# A helical minibinder against a response regulator

The target was a response regulator, or possibly a single domain of one.

Target sequence: MKFDPLIAQIIVARNFDHFTTSDVRSAYIALKKDPSIDPIHVRRKIYSELLKLVKKGWLKKLISNKKGFTRFSKTEAFNVETITLKSKLEARNEMDELNNQRPKLLEKLNKYKAEMLLNIGESEAYKELYLEFPELVDEIQPKYNKARDNNTKVLGKIKAIESLLKLNGSVEEI

The starting design was a helical minibinder of 81 residues.

Starting sequence: SSKEVFIKVLIQFIRSYGTFSDDTIEELKKILRAIFSGKLSEKEIEEKLEELKKILKKNGVSEDIIGIIVQAVEMYIKRNN

Here is the predicted structure of the unmutated complex.
Amino acid sequence: MKFDPLIAQIIVARNFDHFTTSDVRSAYIALKKDPSIDPIHVRRKIYSELLKLVKKGWLKKLISNKKGFTRFSKTEAFNVETITLKSKLEARNEMDELNNQRPKLLEKLNKYKAEMLLNIGESEAYKELYLEFPELVDEIQPKYNKARDNNTKVLGKIKAIESLLKLNGSVEEI
Amino acid sequence: SSKEVFIKVLIQFIRSYGTFSDDTIEELKKILRAIFSGKLSEKEIEEKLEELKKILKKNGVSEDIIGIIVQAVEMYIKRNN
Repeated sequence: MKFDPLIAQIIVARNFDHFTTSDVRSAYIALKKDPSIDPIHVRRKIYSELLKLVKKGWLKKLISNKKGFTRFSKTEAFNVETITLKSKLEARNEMDELNNQRPKLLEKLNKYKAEMLLNIGESEAYKELYLEFPELVDEIQPKYNKARDNNTKVLGKIKAIESLLKLNGSVEEI
Repeated sequence: SSKEVFIKVLIQFIRSYGTFSDDTIEELKKILRAIFSGKLSEKEIEEKLEELKKILKKNGVSEDIIGIIVQAVEMYIKRNN
């Protein structure tokens, strides 16, 4: 079962019981401190996460006569240690998945570095043609620009992969 | 020519990852020229690539960097042959 760690942090608090989805959302937004958050989207996400715990029997859904004013209470099956452990296991599983992909990411990184070497060679070849045949500048310039733009795109891909490998490097340095 | 430009780029890259005598650099250039000549069979290209790898390993280039070099050579062959 996947469970959001920030929502877990909020609901495991000792005095946080008999709450609504809006109560959790208010805490979530305050902790996240991201002004681009869509409150409607976050409320729906939180409700879906809370329903997972209702299905597990860890929360009890208290239905009100008032529409959309559902309260949740913690049951005896609600266990701070278990919820915290599952939240940590989900975060660990994501890191384990990145580590499993590390050999493939390194292979792709090497491929993009090889492609960059080719593109540098192509750019340099156009530059030499440009110097040798300056009268052809209008025909060569677009080809040189395209080769340079391709290098910029490949560099972006290299940086993206290096960023993912840094996440793995934070756990395990190579 | 575009072959000689690419060989220059490859040699500059190679020099940054190992220690090479001038004689070894000339040997690497000869191997790359043979590979890019268009006169070698696929088997002969594979033999030259293994020779290239051996020289690079002997001169301290890591397997990761050798992989990049070999892939760049293979990509050049595909685009220009």

Every structure described here was computed, and every verdict on binding is a prediction drawn from the modelled interface rather than a measurement.

The starting design laid its first and fourth helices against a helical stretch of the target. From the first helix, Val5 rested on the target's Glu124 and Ala125, Phe6 on Leu118, Val9 on Ile120 and Phe13 on Leu117. From the fourth, Ile68, Gln71, Ala72, Met75 and Arg79 covered the target surface between Asn110 and Leu118. These contacts were mostly side-chain packing, with a hydrogen bond from the binder's Gln71 to the backbone of the target's Lys111.

All mutations were in the binder. Each variant was made from, and compared with, the current lead, meaning the best design up to that point.

## Phenylalanine 13 to leucine, aspartate 64 to glutamate and isoleucine 68 to methionine

In the starting design, Phe13 lay against the target's Leu117, Asp64 grazed its Asn110, and Ile68 sat on its Asn110, Lys113 and Ala114. With all three replaced, the modelled interface deteriorated sharply, and the variant was set aside.

No reliable bound arrangement emerged, so the new side chains had no contacts to interpret. Losing an aromatic ring and exchanging a compact, branched residue for a flexible one could each have loosened the packing, but their effects could not be separated.

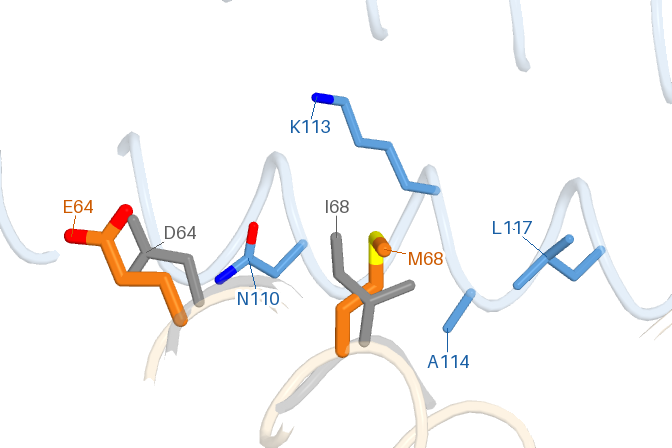
Isoleucine 68 to methionine and aspartate 64 to glutamate, overlaid on the earlier design's pose near the target's Asn110, Lys113, Ala114 and Leu117, with old side chains gray, new ones orange and target residues blue. These views use one predicted model apiece and draw its polar contacts as dashes; a bond that most other predictions lack is treated as absent in the text.

## Leucine 10 to isoleucine, phenylalanine 13 to tryptophan and isoleucine 68 to phenylalanine

Leu10 had only brushed the target's Leu117, the residue on which Phe13 packed, while Ile68 occupied the patch around the target's Ala114. This combination also brought a large deterioration in the modelled interface, and the starting design remained the current lead.

The binder could not be placed with confidence. All three replacements were hydrophobic, so hydrophobicity alone was apparently not enough. The larger rings at positions 13 and 68 may have crowded the helices apart.

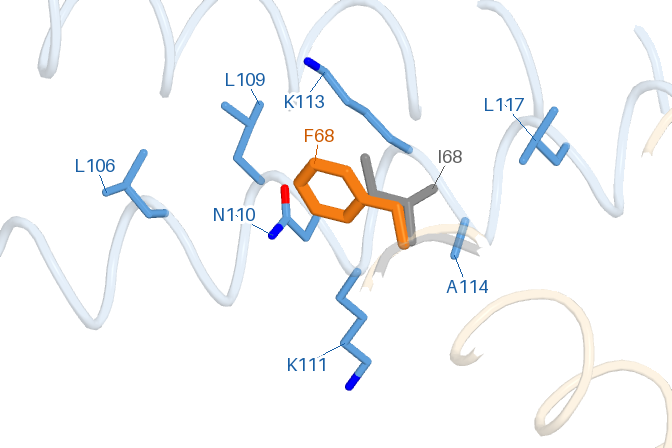
Isoleucine 68 to phenylalanine, superimposed on the earlier design's pose, with the target's Asn110, Lys113, Ala114 and Leu117 among the residues drawn.

## Phenylalanine 6 to leucine, isoleucine 68 to tryptophan and arginine 79 to tryptophan

Phe6 and Arg79 both leaned on the target's Leu118, from different binder helices, and Ile68 lay farther along the site by its Asn110, Lys113 and Ala114. The modelled interface became much poorer, and none of the mutations was kept.

Again the binding mode was uncertain. The variant had altered two of Leu118's partners and put the bulkiest amino acid at position 68, and any of these could have spoiled the fit.

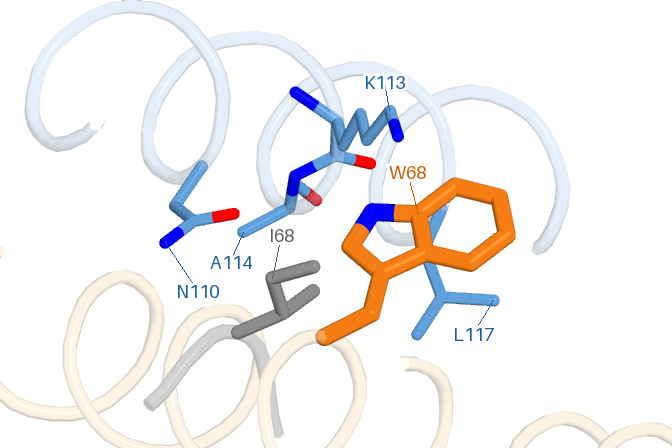
Isoleucine 68 to tryptophan, shown with the target's Asn110, Lys113, Ala114 and Leu117.

## Phenylalanine 13 to leucine and isoleucine 68 to leucine

This variant exchanged the ring that covered the target's Leu117 and the isoleucine beside its Ala114 for leucines. Conservative as the mutations looked, the modelled interface deteriorated severely, and the current lead was unchanged.

There was no dependable pose to inspect. Leucine has the same atoms as isoleucine but branches one carbon farther from the backbone, so it fills space differently. That difference may have mattered, although the missing phenylalanine was an equally plausible cause.

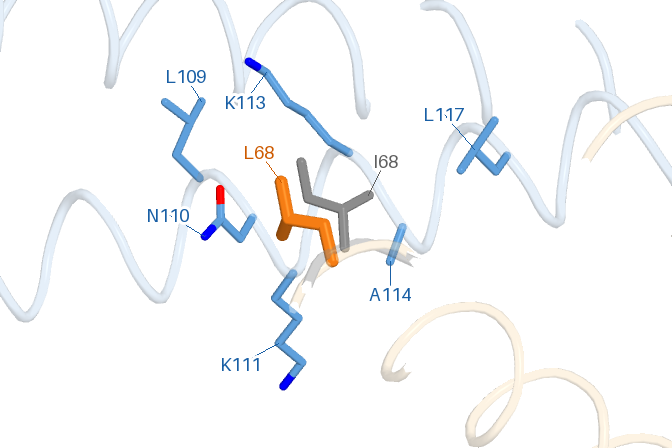
Isoleucine 68 to leucine, laid over the earlier design's pose, with target residues including Asn110, Lys113, Ala114 and Leu117.

## Glutamine 71 to tyrosine

Gln71, on the fourth helix, packed against the target's Lys111 and hydrogen-bonded to its backbone. The mutation improved the modelled interface, and this variant became the current lead.

Tyr71 gave up the backbone hydrogen bond but packed on the target's Asn110 as well as Lys111. A flat ring can lie along the hydrocarbon portion of a lysine while keeping its hydroxyl in polar surroundings. The broader contact probably outweighed the lost bond.

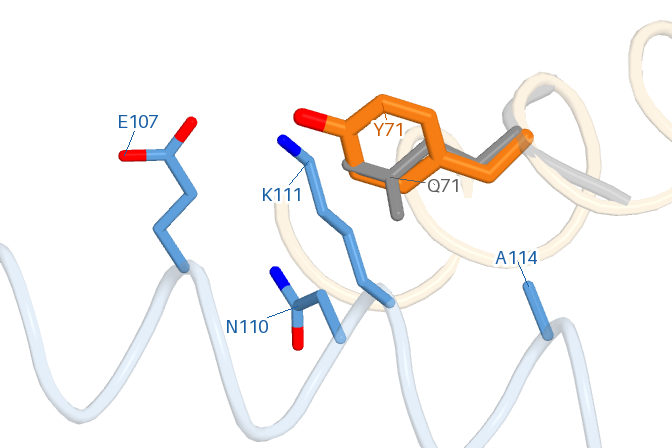
Glutamine 71 to tyrosine, beside the target's Glu107, Asn110, Lys111 and Ala114.

## Phenylalanine 6 to methionine and isoleucine 68 to alanine

Phe6 had rested on the target's Leu118, and Ile68 on its Asn110, Lys113 and Ala114. A steep deterioration of the modelled interface followed, so the current lead kept both residues.

The prediction did not settle on a trustworthy complex. Alanine may have left a gap at position 68, and methionine may have been a poor substitute for a rigid ring at position 6. Neither mutation was tested alone.

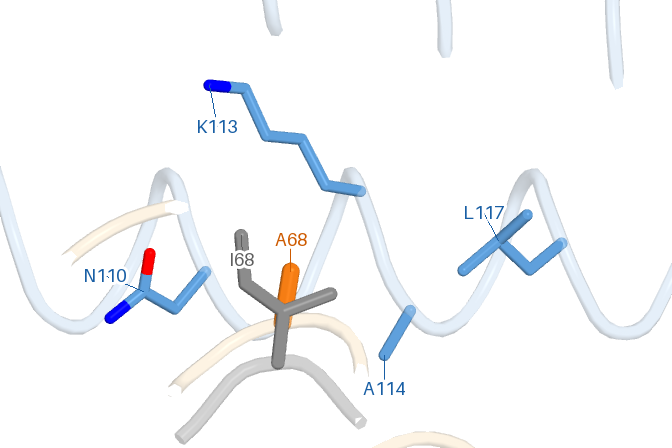
Isoleucine 68 to alanine, with the target's Asn110, Lys113, Ala114 and Leu117.

## Valine 9 to tyrosine and phenylalanine 13 to serine

One turn apart on the first helix, Val9 and Phe13 contacted the target's Ile120 and Leu117, respectively. The modelled interface deteriorated greatly, and the pair was discarded.

No convincing placement was found. Serine offers little to a hydrophobic partner such as leucine, and tyrosine may have been too large for the space valine had filled. Adding a ring at position 9 evidently did not make up for removing one at 13.

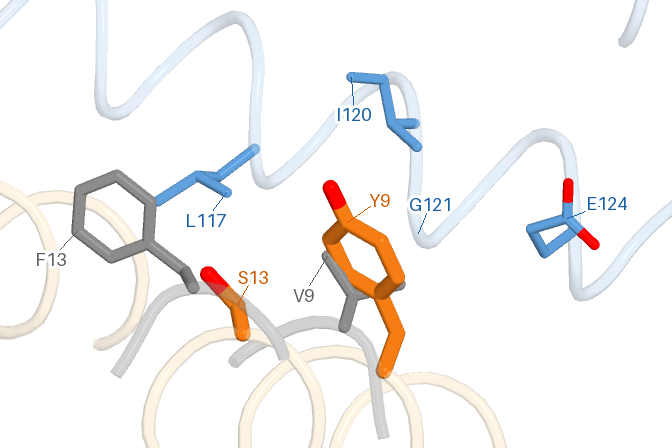
Valine 9 to tyrosine and phenylalanine 13 to serine, near the target's Leu117, Ile120, Gly121 and Glu124.

## Lysine 8 to arginine and tyrosine 76 to tryptophan

Lys8 had no persistent contact with the target, and Tyr76 only skimmed its Leu118. Together the mutations improved the modelled interface, and both passed into the current lead.

Arg8 formed a salt bridge with the target's Glu128, whereas Trp76 stayed as marginal to Leu118 as tyrosine had been. Arginine's long reach and broad guanidinium group suit pairing with a carboxylate. The salt bridge was the more visible explanation, but a contribution from the tryptophan could not be excluded.

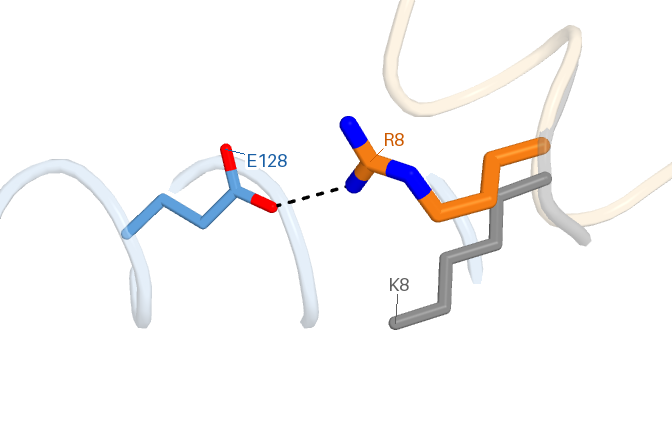
Lysine 8 to arginine, shown with the target's Glu128.

## Phenylalanine 6 to lysine and tyrosine 71 to glutamine

In the current lead, Phe6 still covered the target's Leu118. Tyr71 packed on the target's Asn110 and Lys111 and by now also hydrogen-bonded to its Glu107. Replacing the two rings made the modelled interface far worse, and both were retained.

The variant lacked a credible bound pose. Glutamine at position 71 had been compatible with the starting complex, so suspicion fell mainly on Lys6, which substituted a charged side chain at a hydrophobic contact. The reversal at 71 probably added to the loss.

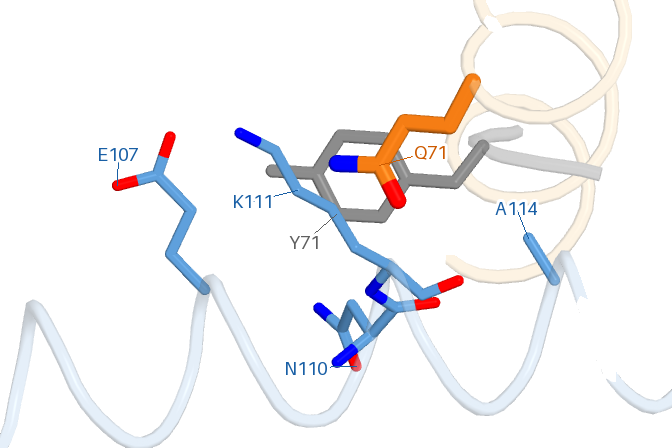
Tyrosine 71 to glutamine, alongside the target's Glu107, Asn110, Lys111 and Ala114.

## Aspartate 64 to asparagine

Asp64, on the fourth helix, made only glancing contact with the target's Asn110. With asparagine in its place the modelled interface improved, and the mutation was carried forward.

Asn64 formed a hydrogen bond to that same target asparagine. An amide is about the size of a carboxylate, but it is uncharged and can donate hydrogen bonds as well as accept them. The new bond, the removal of the charge, or both may have produced the gain.

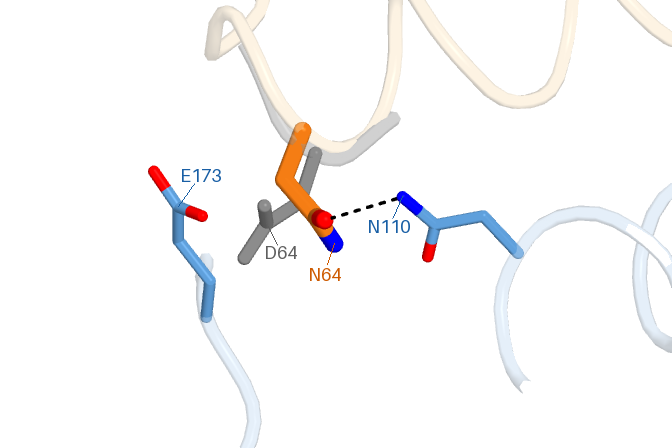
Aspartate 64 to asparagine, with the target's Asn110 and Glu173.

## Serine 16 to lysine, glycine 67 to serine and isoleucine 68 to valine

Neither Ser16 nor Gly67 had a lasting contact with the target, while Ile68 still packed on its Asn110, Lys113 and Ala114. The modelled interface improved, and all three mutations joined the current lead.

Val68 kept the same target partners, Ser67 lightly touched the target's Asn110, and Lys16 made no regular contact. The hydrogen bond from the binder's Asn64 disappeared, so these contacts did not explain the gain. Valine shares isoleucine's branching next to the backbone, which may be why it was accommodated, and serine may have steadied the helix relative to glycine. No single mutation could be credited.

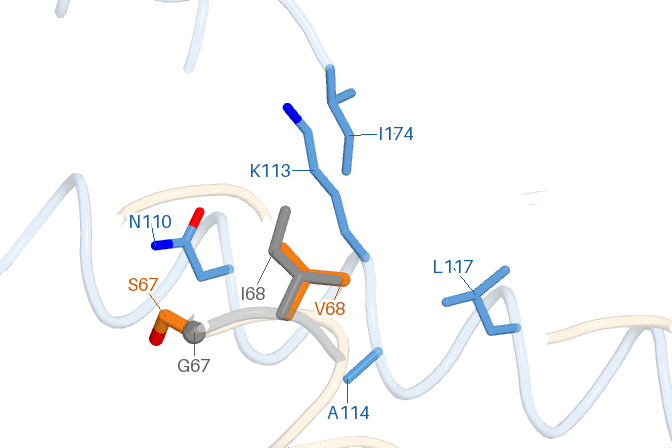
Isoleucine 68 to valine and glycine 67 to serine, near the target's Asn110, Lys113, Ala114, Leu117 and Ile174.

## Serine 67 to tryptophan and valine 68 to tryptophan

Ser67 lay at the fringe of the target's Asn110, and Val68 sat against its Asn110, Lys113 and Ala114. The double mutation caused a heavy deterioration of the modelled interface and was dropped.

The binder no longer had a well-defined position. Adjacent tryptophans probably demanded more room than this part of the site offered. Because Phe6 and Phe13 were untouched, this result pointed more directly than earlier ones to a size limit around positions 67 and 68.

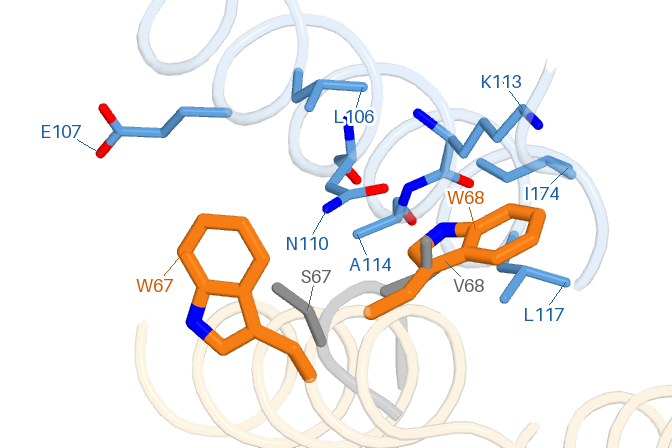
Valine 68 and serine 67 to tryptophan, with target residues including Glu107, Asn110, Lys113, Ala114 and Leu117.

## Serine 2 to alanine

Ser2, at the beginning of the first helix, just reached the target's Ala125. The modelled interface was essentially unchanged, and the current lead kept its serine.

Ala2 made the same faint contact, suggesting that the serine hydroxyl contributed little at this edge.

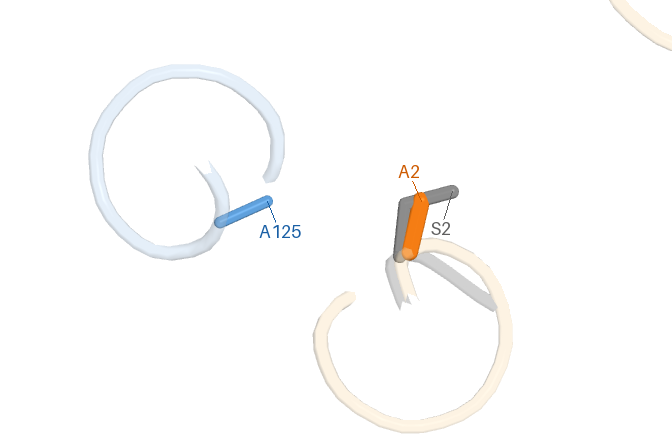
Serine 2 to alanine, next to the target's Ala125.

## Tyrosine 71 to tryptophan

Tyr71 hydrogen-bonded to the target's Glu107 and packed on its Asn110 and Lys111. With tryptophan there, the modelled interface deteriorated, so tyrosine stayed.

Trp71 held on to Lys111 but lost both the packing on Asn110 and the bond to Glu107. Since tyrosine had also outperformed glutamine, the position seemed to favor a ring of tyrosine's shape with a hydroxyl at its tip, rather than simply more aromatic surface.

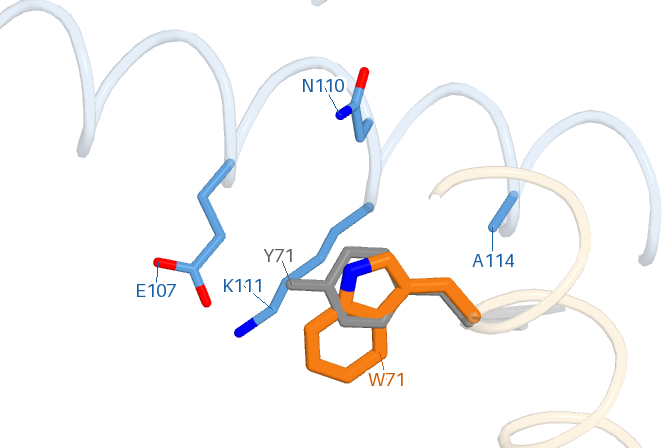
Tyrosine 71 to tryptophan, beside the target's Glu107, Asn110, Lys111 and Ala114.

## Isoleucine 35 to leucine

Ile35 belonged to the second helix and had no sustained contact with the target. The modelled interface neither improved nor deteriorated appreciably, and the mutation was not adopted.

Leu35 likewise stayed clear of the target. A salt bridge appeared elsewhere, between the binder's Arg79 and the target's Glu115, but brought no evident overall benefit.

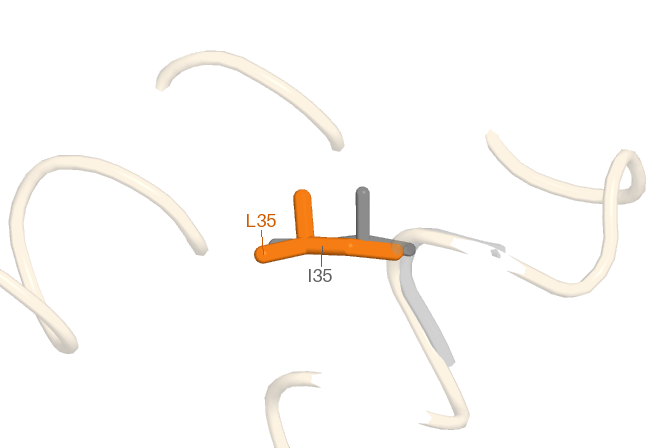
Isoleucine 35 to leucine, with no target residue near enough to be drawn.

## The resulting design

The best design was the one completed by the mutations at positions 16, 67 and 68. It differed from the start by Arg8, Lys16, Asn64, Ser67, Val68, Tyr71 and Trp76. Its modelled interface was much improved over the starting one and was predicted with confidence.

Final sequence: SSKEVFIRVLIQFIRKYGTFSDDTIEELKKILRAIFSGKLSEKEIEEKLEELKKILKKNGVSENIISVIVYAVEMWIKRNN

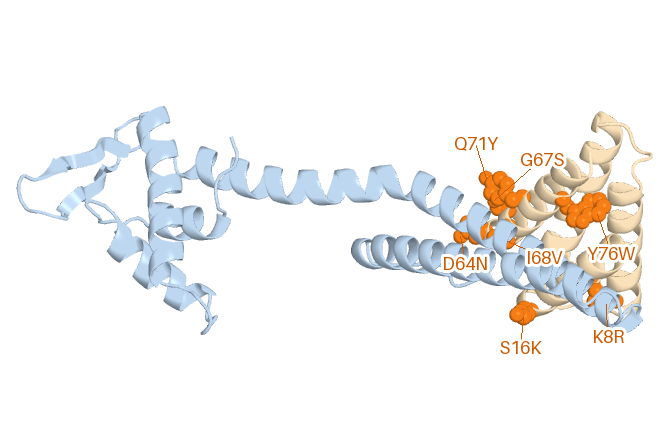
The whole final complex, with the target in pale blue, the binder in pale orange and the side chains that differ from the start as orange spheres.

## What this target wants from a binder

The predictions favored hydrophobic cover for the target's Leu117, Leu118 and Ile120. On the binder's first helix, this came from Phe6 on Leu118, Val9 on Ile120, and Phe13 on Leu117 and the loop residue Ile174, with Val5 extending the contact to Glu124 and Ala125. Every variant that replaced either phenylalanine fared far worse, although each carried other mutations too.

On the fourth helix, the favored arrangement put a compact, branched valine or isoleucine at position 68 and Ala72 against the target's Ala114. The longer Met75 reached the target's Lys111, Ala114 and Leu118, and Arg79 also packed on Leu118.

At the polar margins, the best-supported preference was tyrosine at binder position 71, lying on the target's Asn110 and Lys111 and bonding to its Glu107. Arginine at position 8, paired with the target's Glu128, belonged to an improved variant. Asparagine was preferred to aspartate at 64, though its hydrogen bond did not persist.

The predictions argued against tryptophan at binder position 71 and, less conclusively because the mutations came in groups, against bulky residues around 67 and 68 or polar and charged ones at 6 and 13. The conservative substitutions at positions 2 and 35, at the edge of the site and away from it, offered no predicted advantage.